# Nanobody variants against the Alteromonas UPF0102 protein

A surface that mixes hydrophobic, charged and amide groups poses an awkward chemical problem: covering its greasy parts also strips water from polar neighbours, which then need new partners. The site on UPF0102 protein DCW74_03910, from Alteromonas, presented such a mixture across strands, loops and a helix.

Target sequence: MSTVQGNAAEERAVSFLEEQGLSLCCRNYRTRRGELDIVMQDGETIVCVEVKYRKSRQFGQAVDFVTVKKLQRIQAAFAFYLLDNNLNPASTPLRIDVIAIDGDNLQWLKNIG

Starting nanobody (VHH): EVQLVESGGGVVQPGGSLRLSCAASGFTFRLNSMSWVRQAPGKGPEWVSSINAIGGRILYADSVKGRFTISRDNSKNTLYLQMNSLRPEDTALYYCARDVGGREERLFDYSSQGTLVTVSS

Predicted structure:
């Protein structure tokens, strides 16, 4: 997938979630142990949003759950994110959502981790 | 809706000082990094300074280090830039921007309209 297609899908996901009342915190938060593609806030909850985009060379749907390994990477990156922003892990609700994009269709899968 | 409204620009003599303010609304200010950017006449945008969500990580462009101080007040949703020892080359349109980049990049998705700072004799 080219960077241009990935950026467009992420921008579409952010716009959709902002319409649902979430606020963008940052994008492409990378650490040595993992990364957060999109970080949003939904009230008091910090949400990592994973965007899944259908690739033309894949025959299946792009609505799969995030793998266990990816969840571990997300959780590791969340720990760094909380530290960087001085957020208390014991009192900061965290959530992982997926935005699955398949052509013109967009599906929001809340709290998949 | 995200809104950023800046104030505090004006005309000042070399060596003088100005303090810029940027009032934010429509998003959770305390969770976003913020930046000041300037644009001199006929030139492209130049990043000036950034501050993370709670003020613990602050960065400056080399051209302003030691003269400018960025700060924020999350209880008032306001970003500040204290500009001291101003020089004619600091003359520019100054605006604040919401920085949604990750740890190692800057990505401005919203910016204010800008306030003119003119440094001249």
């Amino acid at each position: 997938m080219s960077t241009v297609q990935g950026n467009a899908a992420e921008e579409r996901a952010v716009s959709f979630l902002e319409e649902q009342g979430l606020s963008l915190c940052c994008r492409n938060y990378r650490t040595r142990r993992g990364e957060l593609d999109i970080v949003m806030q939904d009230g008091e909850t910090i949400v990592c949003v994973e965007v899944k985009y259908r690739k033309s060379r894949q025959f299946g749907q792009a609505v799969d759950f995030v793998t266990v390994k990816k969840l571990q990477r997300i959780q590791a990156a969340f720990a760094f994110y909380l530290l960087d922003n001085n957020l208390n892990p014991a009192s900061t609700p965290l959530r992982i959502d997926v935005i699955a994009i398949d052509g013109d269709n967009l599906q929001w899968l809340k709290n998949i981790g | 809706e995200v809104q950023l409204v800046e104030s505090g620009g004006g005309v000042v003599q070399p060596g003088g000082s100005l303090r810029l303010s940027c009032a934010a609304s429509g998003f959770t200010f305390r969770l976003n990094s913020m930046s000041w950017v300037r644009q001199a006449p006929g030139k492209g945008p130049e990043w000036v300074s950034s501050i993370n969500a709670i003020g613990g990580r602050i960065l400056y462009a080399d051209s302003v280090k030691g003269r400018f101080t960025i700060s924020r007040d999350n209880s008032k949703n306001t970003l500040y830039l204290q500009m001291n020892s101003l020089r004619p080359e600091d003359t520019a349109l100054y605006y604040c921007a919401r920085d949604v980049g990750g740890r190692e990049e800057r990505l401005f998705d919203y910016s204010s309209q800008g306030t003119l700072v003119t440094v001249s004799s």

All structures and effects on binding here were a prediction model's presumably reasonable guesses, and none was measured. Each candidate was made from the best design so far, the incumbent, and ranked against it. Numbering is sequential along each chain and follows no antibody scheme.

## CDR3 and its neighbouring loops

The first candidate combined Arg30His in the binder's CDR1 with Arg103Lys in CDR3. The starting design could not be placed reliably on the target, so neither arginine had known partners. Swapping in the pair was predicted to leave the nanobody a weaker binder. Its placement was also uncertain, and the effects of the two replacements could not be separated.

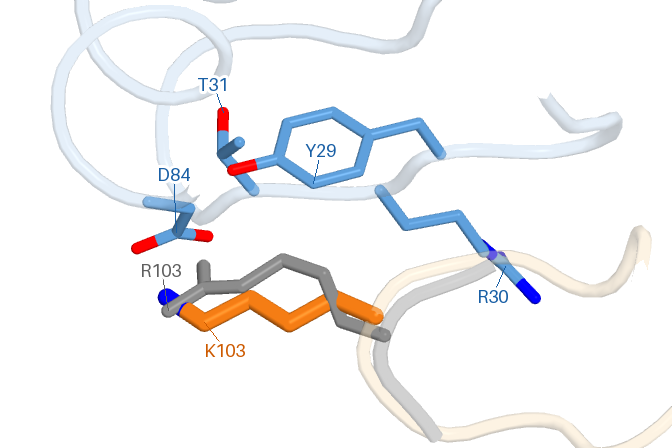
Arg103Lys with target Tyr29, Arg30, Thr31 and Asp84, showing the old side chain in gray, the new one in orange and the target's residues in blue. Throughout, dashed lines are the polar contacts of just the one model drawn; some don't hold up in repeat predictions, and the text doesn't count them.

Val100Tyr exchanged a compact CDR3 side chain, its contacts unknown, for a large aromatic one. Upon this replacement, the modelled complex formed less readily. No dependable pose emerged, so it was only a guess that the ring was too bulky for this position.

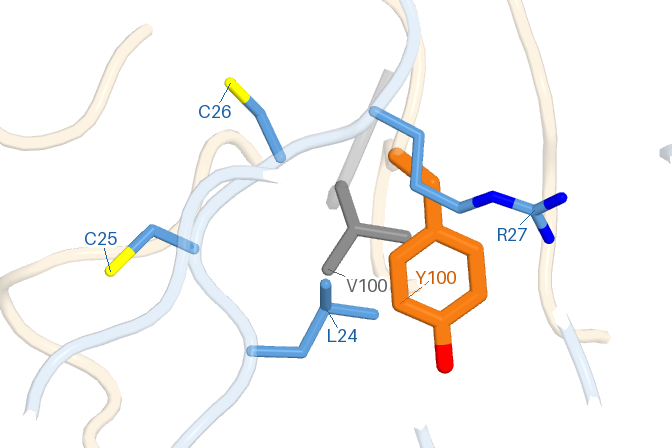
Val100Tyr with target Leu24, Cys25, Cys26 and Arg27.

Arg103Leu replaced the CDR3 arginine, still without assigned partners, with an uncharged, branched side chain. The result was likely a poorer binder than the incumbent. With neither design reliably docked, contacts could not explain the difference.

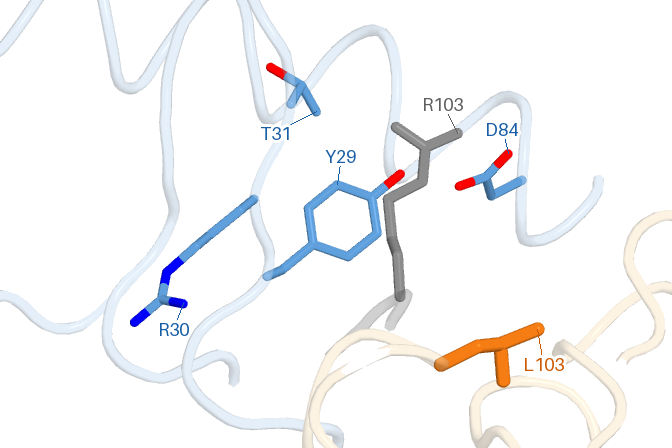
Arg103Leu with target Tyr29, Arg30, Thr31 and Asp84.

Ile54Thr in CDR2 came with Gly102Asp in CDR3, both at positions with no established contacts. Given these replacements, the model expected diminished binding. The pose remained doubtful. Aspartate adds charge and restricts a backbone that glycine leaves flexible, but the threonine could equally have been responsible.

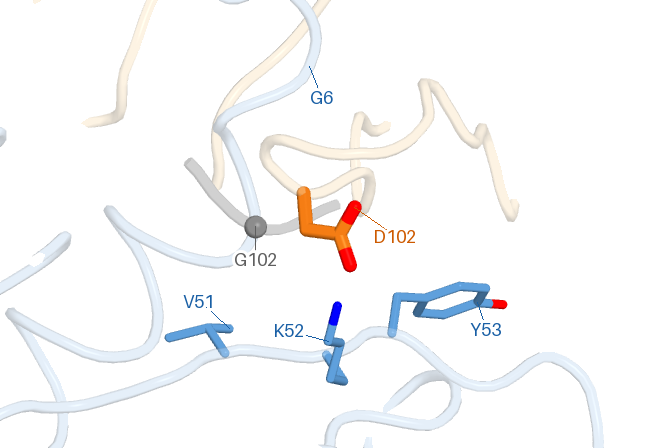
Gly102Asp, with the old binder laid onto the new pose, beside target Gly6, Val51, Lys52 and Tyr53.

Leu107Tyr put an aromatic ring late in CDR3, where the leucine's partners were unknown. Predicted affinity afterwards stood about level with that of the incumbent, which was kept. The placement was still unresolved, and the tie suggested only some tolerance for a larger side chain.

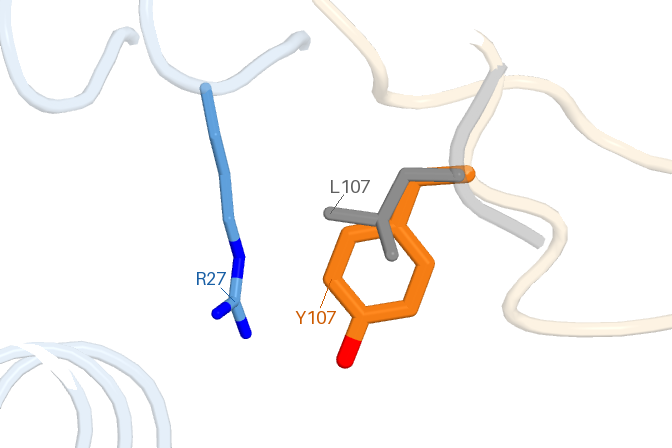
Leu107Tyr with target Arg27.

Arg98Met removed a charge at the base of CDR3, while Gly101Gln added a side chain within the loop. Neither original residue had trustworthy contacts. Swapping in both left a weaker binder in the prediction. No convincing pose appeared, and either change might have altered the loop's shape.

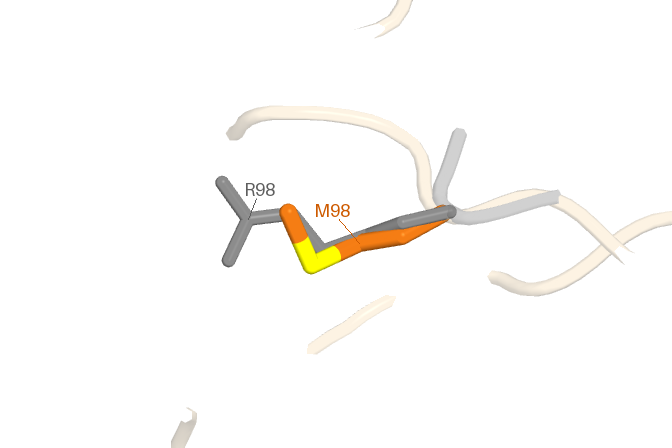
Arg98Met, with the old binder laid onto the new pose and no target residue near enough to draw.

Arg98Gln changed the same arginine alone, this time to a neutral amide, with its contacts still undefined. Upon this replacement, the complex was predicted to form less readily. The docking again stayed uncertain, but the result hinted that polarity alone could not stand in for arginine's charge or reach.

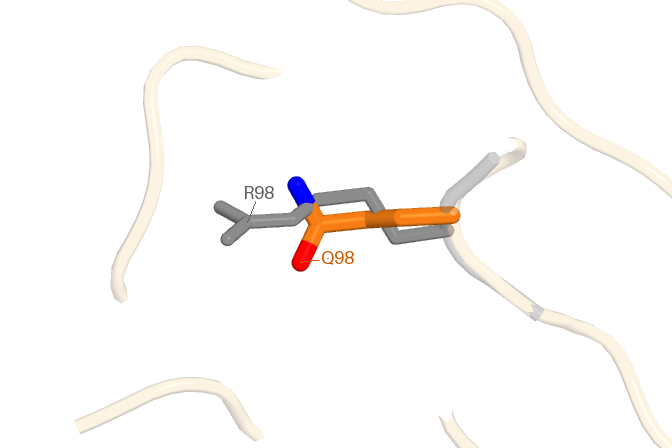
Arg98Gln, with the old binder overlaid on the new pose and no target residue within drawing range.

Asp99Ile and Arg103Lys altered two charged CDR3 residues whose partners could not be assigned. Together they made what was likely a poorer binder than the incumbent. There was no reliable pose to interpret. Both candidates carrying Lys103 had fallen behind, but neither had isolated it.

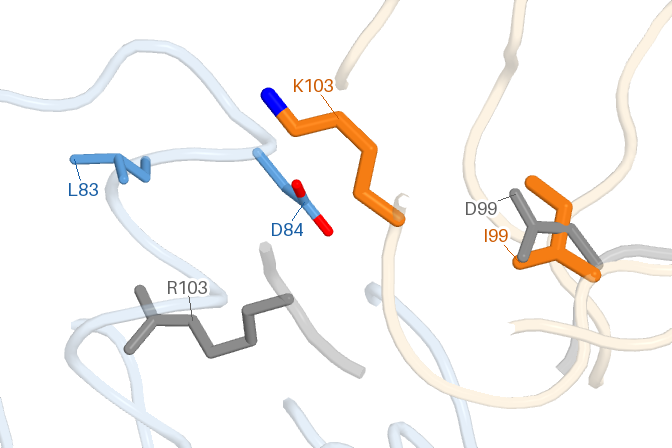
Arg103Lys and Asp99Ile, with the old binder laid onto the new pose, beside target Leu83 and Asp84.

## CDR2 and the middle of CDR3

Ile54Gly removed a branched hydrophobic side chain, with no known contacts, from CDR2 of the starting design. Given this replacement, the model expected greatly improved binding, and the candidate became the incumbent. The nanobody now took a credible pose, with the backbone of Gly54 hydrogen-bonded to the backbone of target Asn85. Glycine's small size and conformational freedom probably let the two main chains approach.

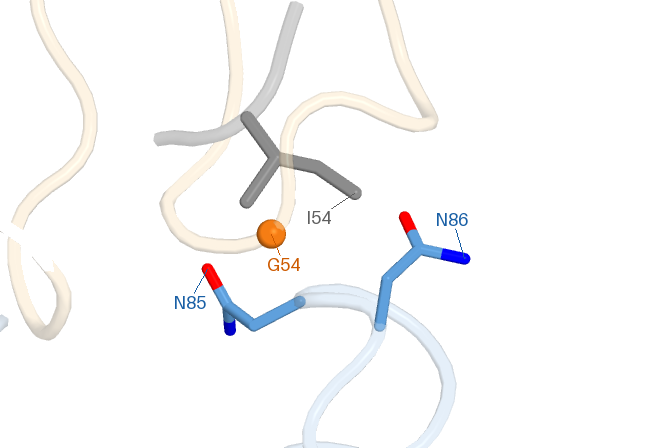
Ile54Gly with target Asn85 and Asn86.

Arg103Leu was then applied to the Gly54 design, in which Arg103 lay against target Tyr29 and formed a salt bridge with target Asp84. Computed affinity stood below that of the incumbent. Leu103 found no lasting partner, which plausibly accounted for the decline.

Contacts also shifted elsewhere. Binder Gly54 gained a backbone hydrogen bond to target Asn86, and binder Glu105 both touched and hydrogen-bonded to target Asn28. Binder Thr28 lost its hydrogen bonds to target Gln41 and Gly43, and binder Arg30 lost its salt bridge to target Glu44.

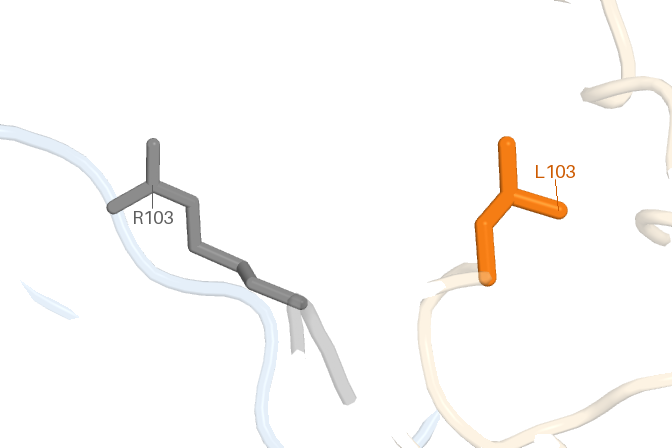
Arg103Leu, with the old binder laid onto the new pose and no target residue close enough to show.

## CDR1, CDR2 and the base of CDR3

Asn32Val replaced a CDR1 amide that hydrogen-bonded to target Gln41 and to the backbone of target Leu24. Swapping in valine was predicted to leave the nanobody a stronger binder, and it was carried forward with Gly54.

Val32 only grazed target Leu24 and Cys25. The links from binder Thr28 and Arg30 to target Gln41, Gly43 and Glu44 disappeared here too, so the contacts did not readily explain the gain. Perhaps the asparagine's hydrogen bonds had not repaid the cost of removing water from it beside a hydrophobic patch.

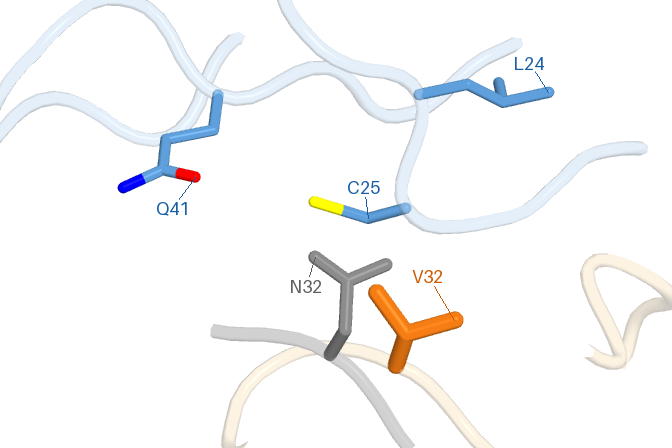
Asn32Val with target Leu24, Cys25 and Gln41.

Asn52Gln lengthened a CDR2 side chain that hydrogen-bonded to the backbone of target Asp84. Upon this replacement, the computed complex formed less readily. Gln52 merely brushed target Asp84 and Asn85, although binder Ala53 gained a backbone hydrogen bond to that asparagine. The extra methylene probably carried the amide out of position for the original bond.

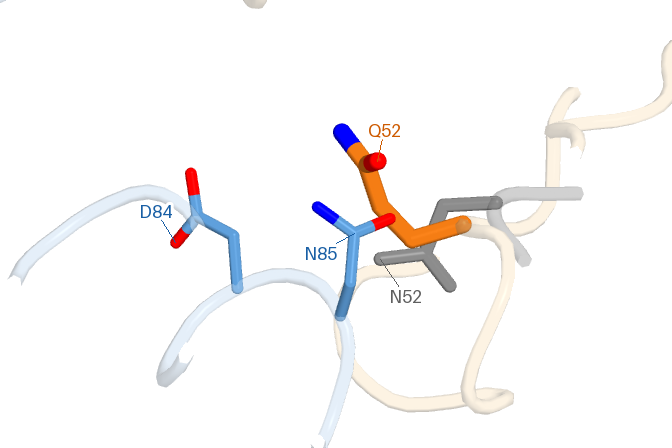
Asn52Gln with target Asp84 and Asn85.

Arg98Gly removed the side chain at the base of CDR3, which made only glancing contact with target Leu24. This candidate was likely a far poorer binder than the incumbent, and it could no longer be placed with confidence. So slight a contact hardly explained so large a loss. Since every candidate lacking Arg98 had ranked lower, the arginine may have supported the loop's conformation.

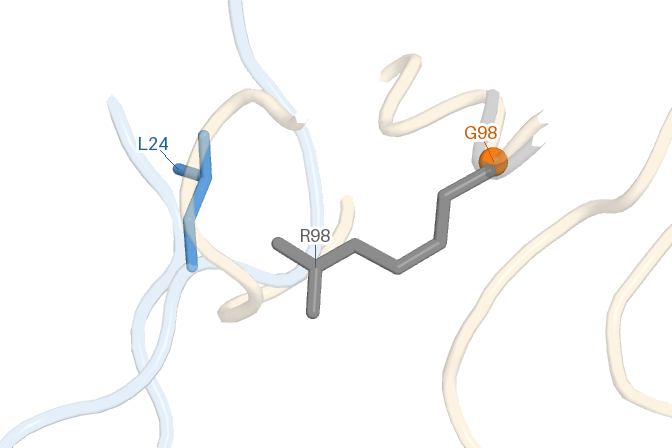
Arg98Gly, with the variant laid onto the earlier design's pose, beside target Leu24.

Asn52Tyr put an aromatic ring in place of the amide that bonded to the backbone of target Asp84. Given this replacement, the model expected diminished binding. Tyr52 rested against target Asp84 and Asn85, and the backbone of binder Ala53 again bonded to the latter. As with glutamine, the new contacts apparently failed to make up for asparagine's well-placed hydrogen bond.

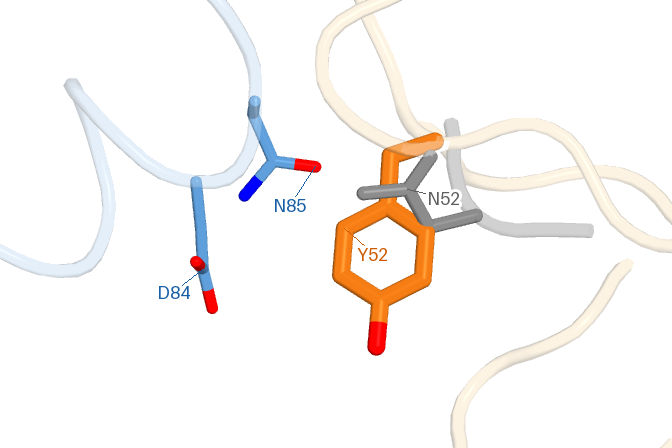
Asn52Tyr with target Asp84 and Asn85.

## CDR1 and CDR3 along the target's strands

Leu31Asn placed a polar group of similar size where the CDR1 leucine nestled against target Gln41, Ile46 and Leu87. Predicted affinity stood far below that of the incumbent. Asn31 touched target Cys25 and hydrogen-bonded to target Gln41, while binder Glu105 gained a salt bridge with target Arg30. These additions seemingly could not replace the hydrophobic cover over target Ile46 and Leu87.

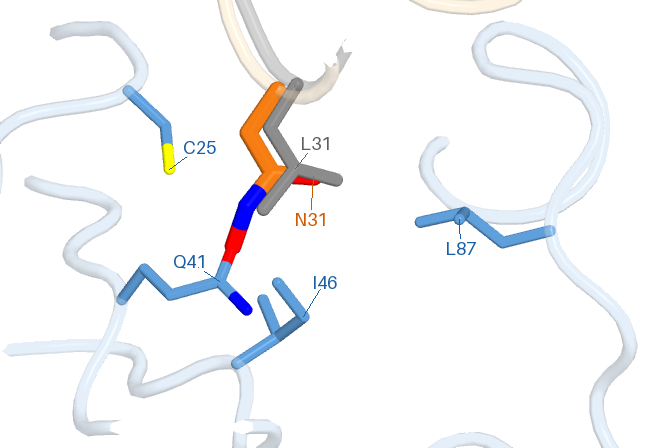
Leu31Asn with target Cys25, Gln41, Ile46 and Leu87.

Val32Leu and Gly101Leu enlarged two lightly engaged binder residues: the valine skimmed target Leu24 and Cys25, and the glycine skimmed target Cys26 and Arg27. Swapping in both leucines was predicted to leave a much weaker binder. The candidate had no dependable pose. Crowding against the strand was a plausible cause, since light contact need not mean spare room, but neither replacement could be singled out.

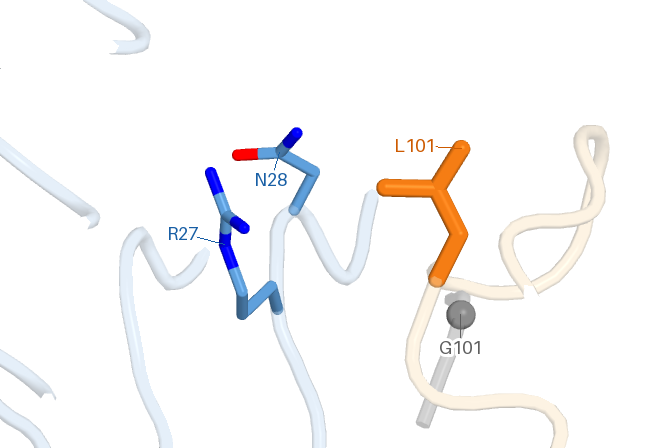
Gly101Leu with target Arg27 and Asn28.

Ser33Gly in CDR1 was paired with Arg103Leu. The serine had no persistent target contact, while the arginine leaned on target Tyr29 and formed a salt bridge with target Asp84. Upon these replacements, the modelled complex formed more readily, and the candidate became the incumbent.

Gly33 likewise had no steady partner. Leu103 kept the contact with target Tyr29 without the salt bridge, and binder Leu107 settled against target Arg27. Glycine might have let the loops adjust, but it was never tried alone. Val32 had also been absent from the earlier Arg103Leu candidates, so the gain could be assigned only to the pair in this background.

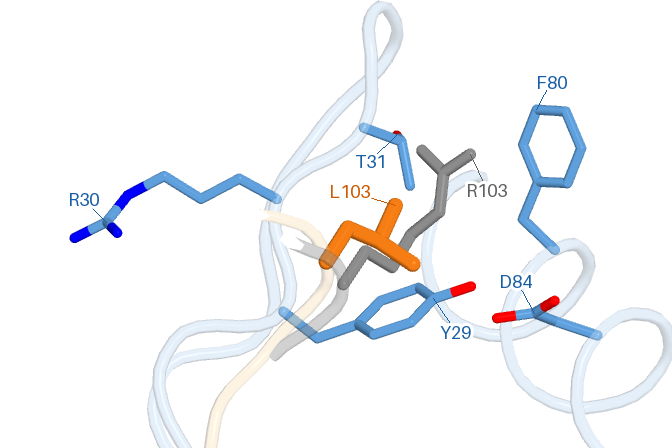
Arg103Leu with target Tyr29, Arg30, Thr31, Phe80 and Asp84.

## The whole interface

The best design of the series carried Asn32Val, Ser33Gly, Ile54Gly and Arg103Leu. It ranked far above the start, and its interface was predicted with confidence.

Final sequence: EVQLVESGGGVVQPGGSLRLSCAASGFTFRLVGMSWVRQAPGKGPEWVSSINAGGGRILYADSVKGRFTISRDNSKNTLYLQMNSLRPEDTALYYCARDVGGLEERLFDYSSQGTLVTVSS

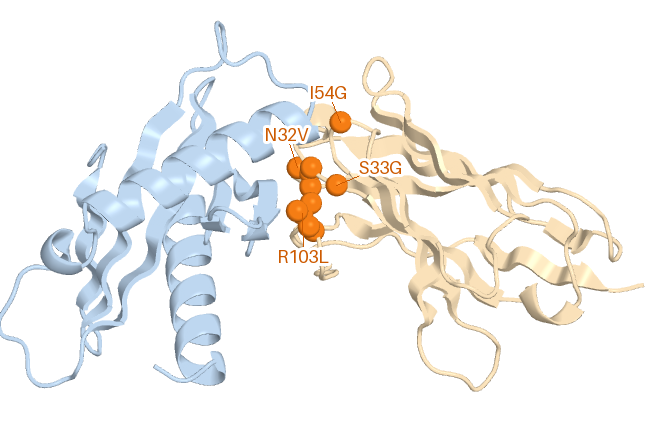
The whole final complex, with the target in pale blue, the binder in pale orange and the side chains that differ from the start as orange spheres.

The predictions favored a binder that combined hydrophobic packing with hydrogen bonds to the target's backbone. In CDR1, that meant a hydrophobic Leu31 covering target Cys25, Gln41, Ile46 and Leu87, with a compact valine at position 32 and Thr28 hydrogen-bonded to target Gln41. In CDR2, it meant the short amide of Asn52 on the backbone of target Asp84, and glycine at position 54, whose backbone finally bonded to target Asn86. Binder Arg57, never varied, added a salt bridge to target Asp84.

In CDR3, Val100 and Gly102 paired their backbones with that of target Arg27, and the valine lay against target Leu24 and Cys25. Binder Leu103, Glu105 and Leu107 engaged target Tyr29, Asn28 and Arg27, respectively. Leucine at position 103 was favored only in the design that also carried Val32 and Gly33, and arginine was preferred at position 98 despite scant contact.

On the binder, the predictions argued against a polar residue at position 31, longer side chains at 52, an aromatic ring at 100, the loss of Arg98, and added bulk at 32 and 101 together.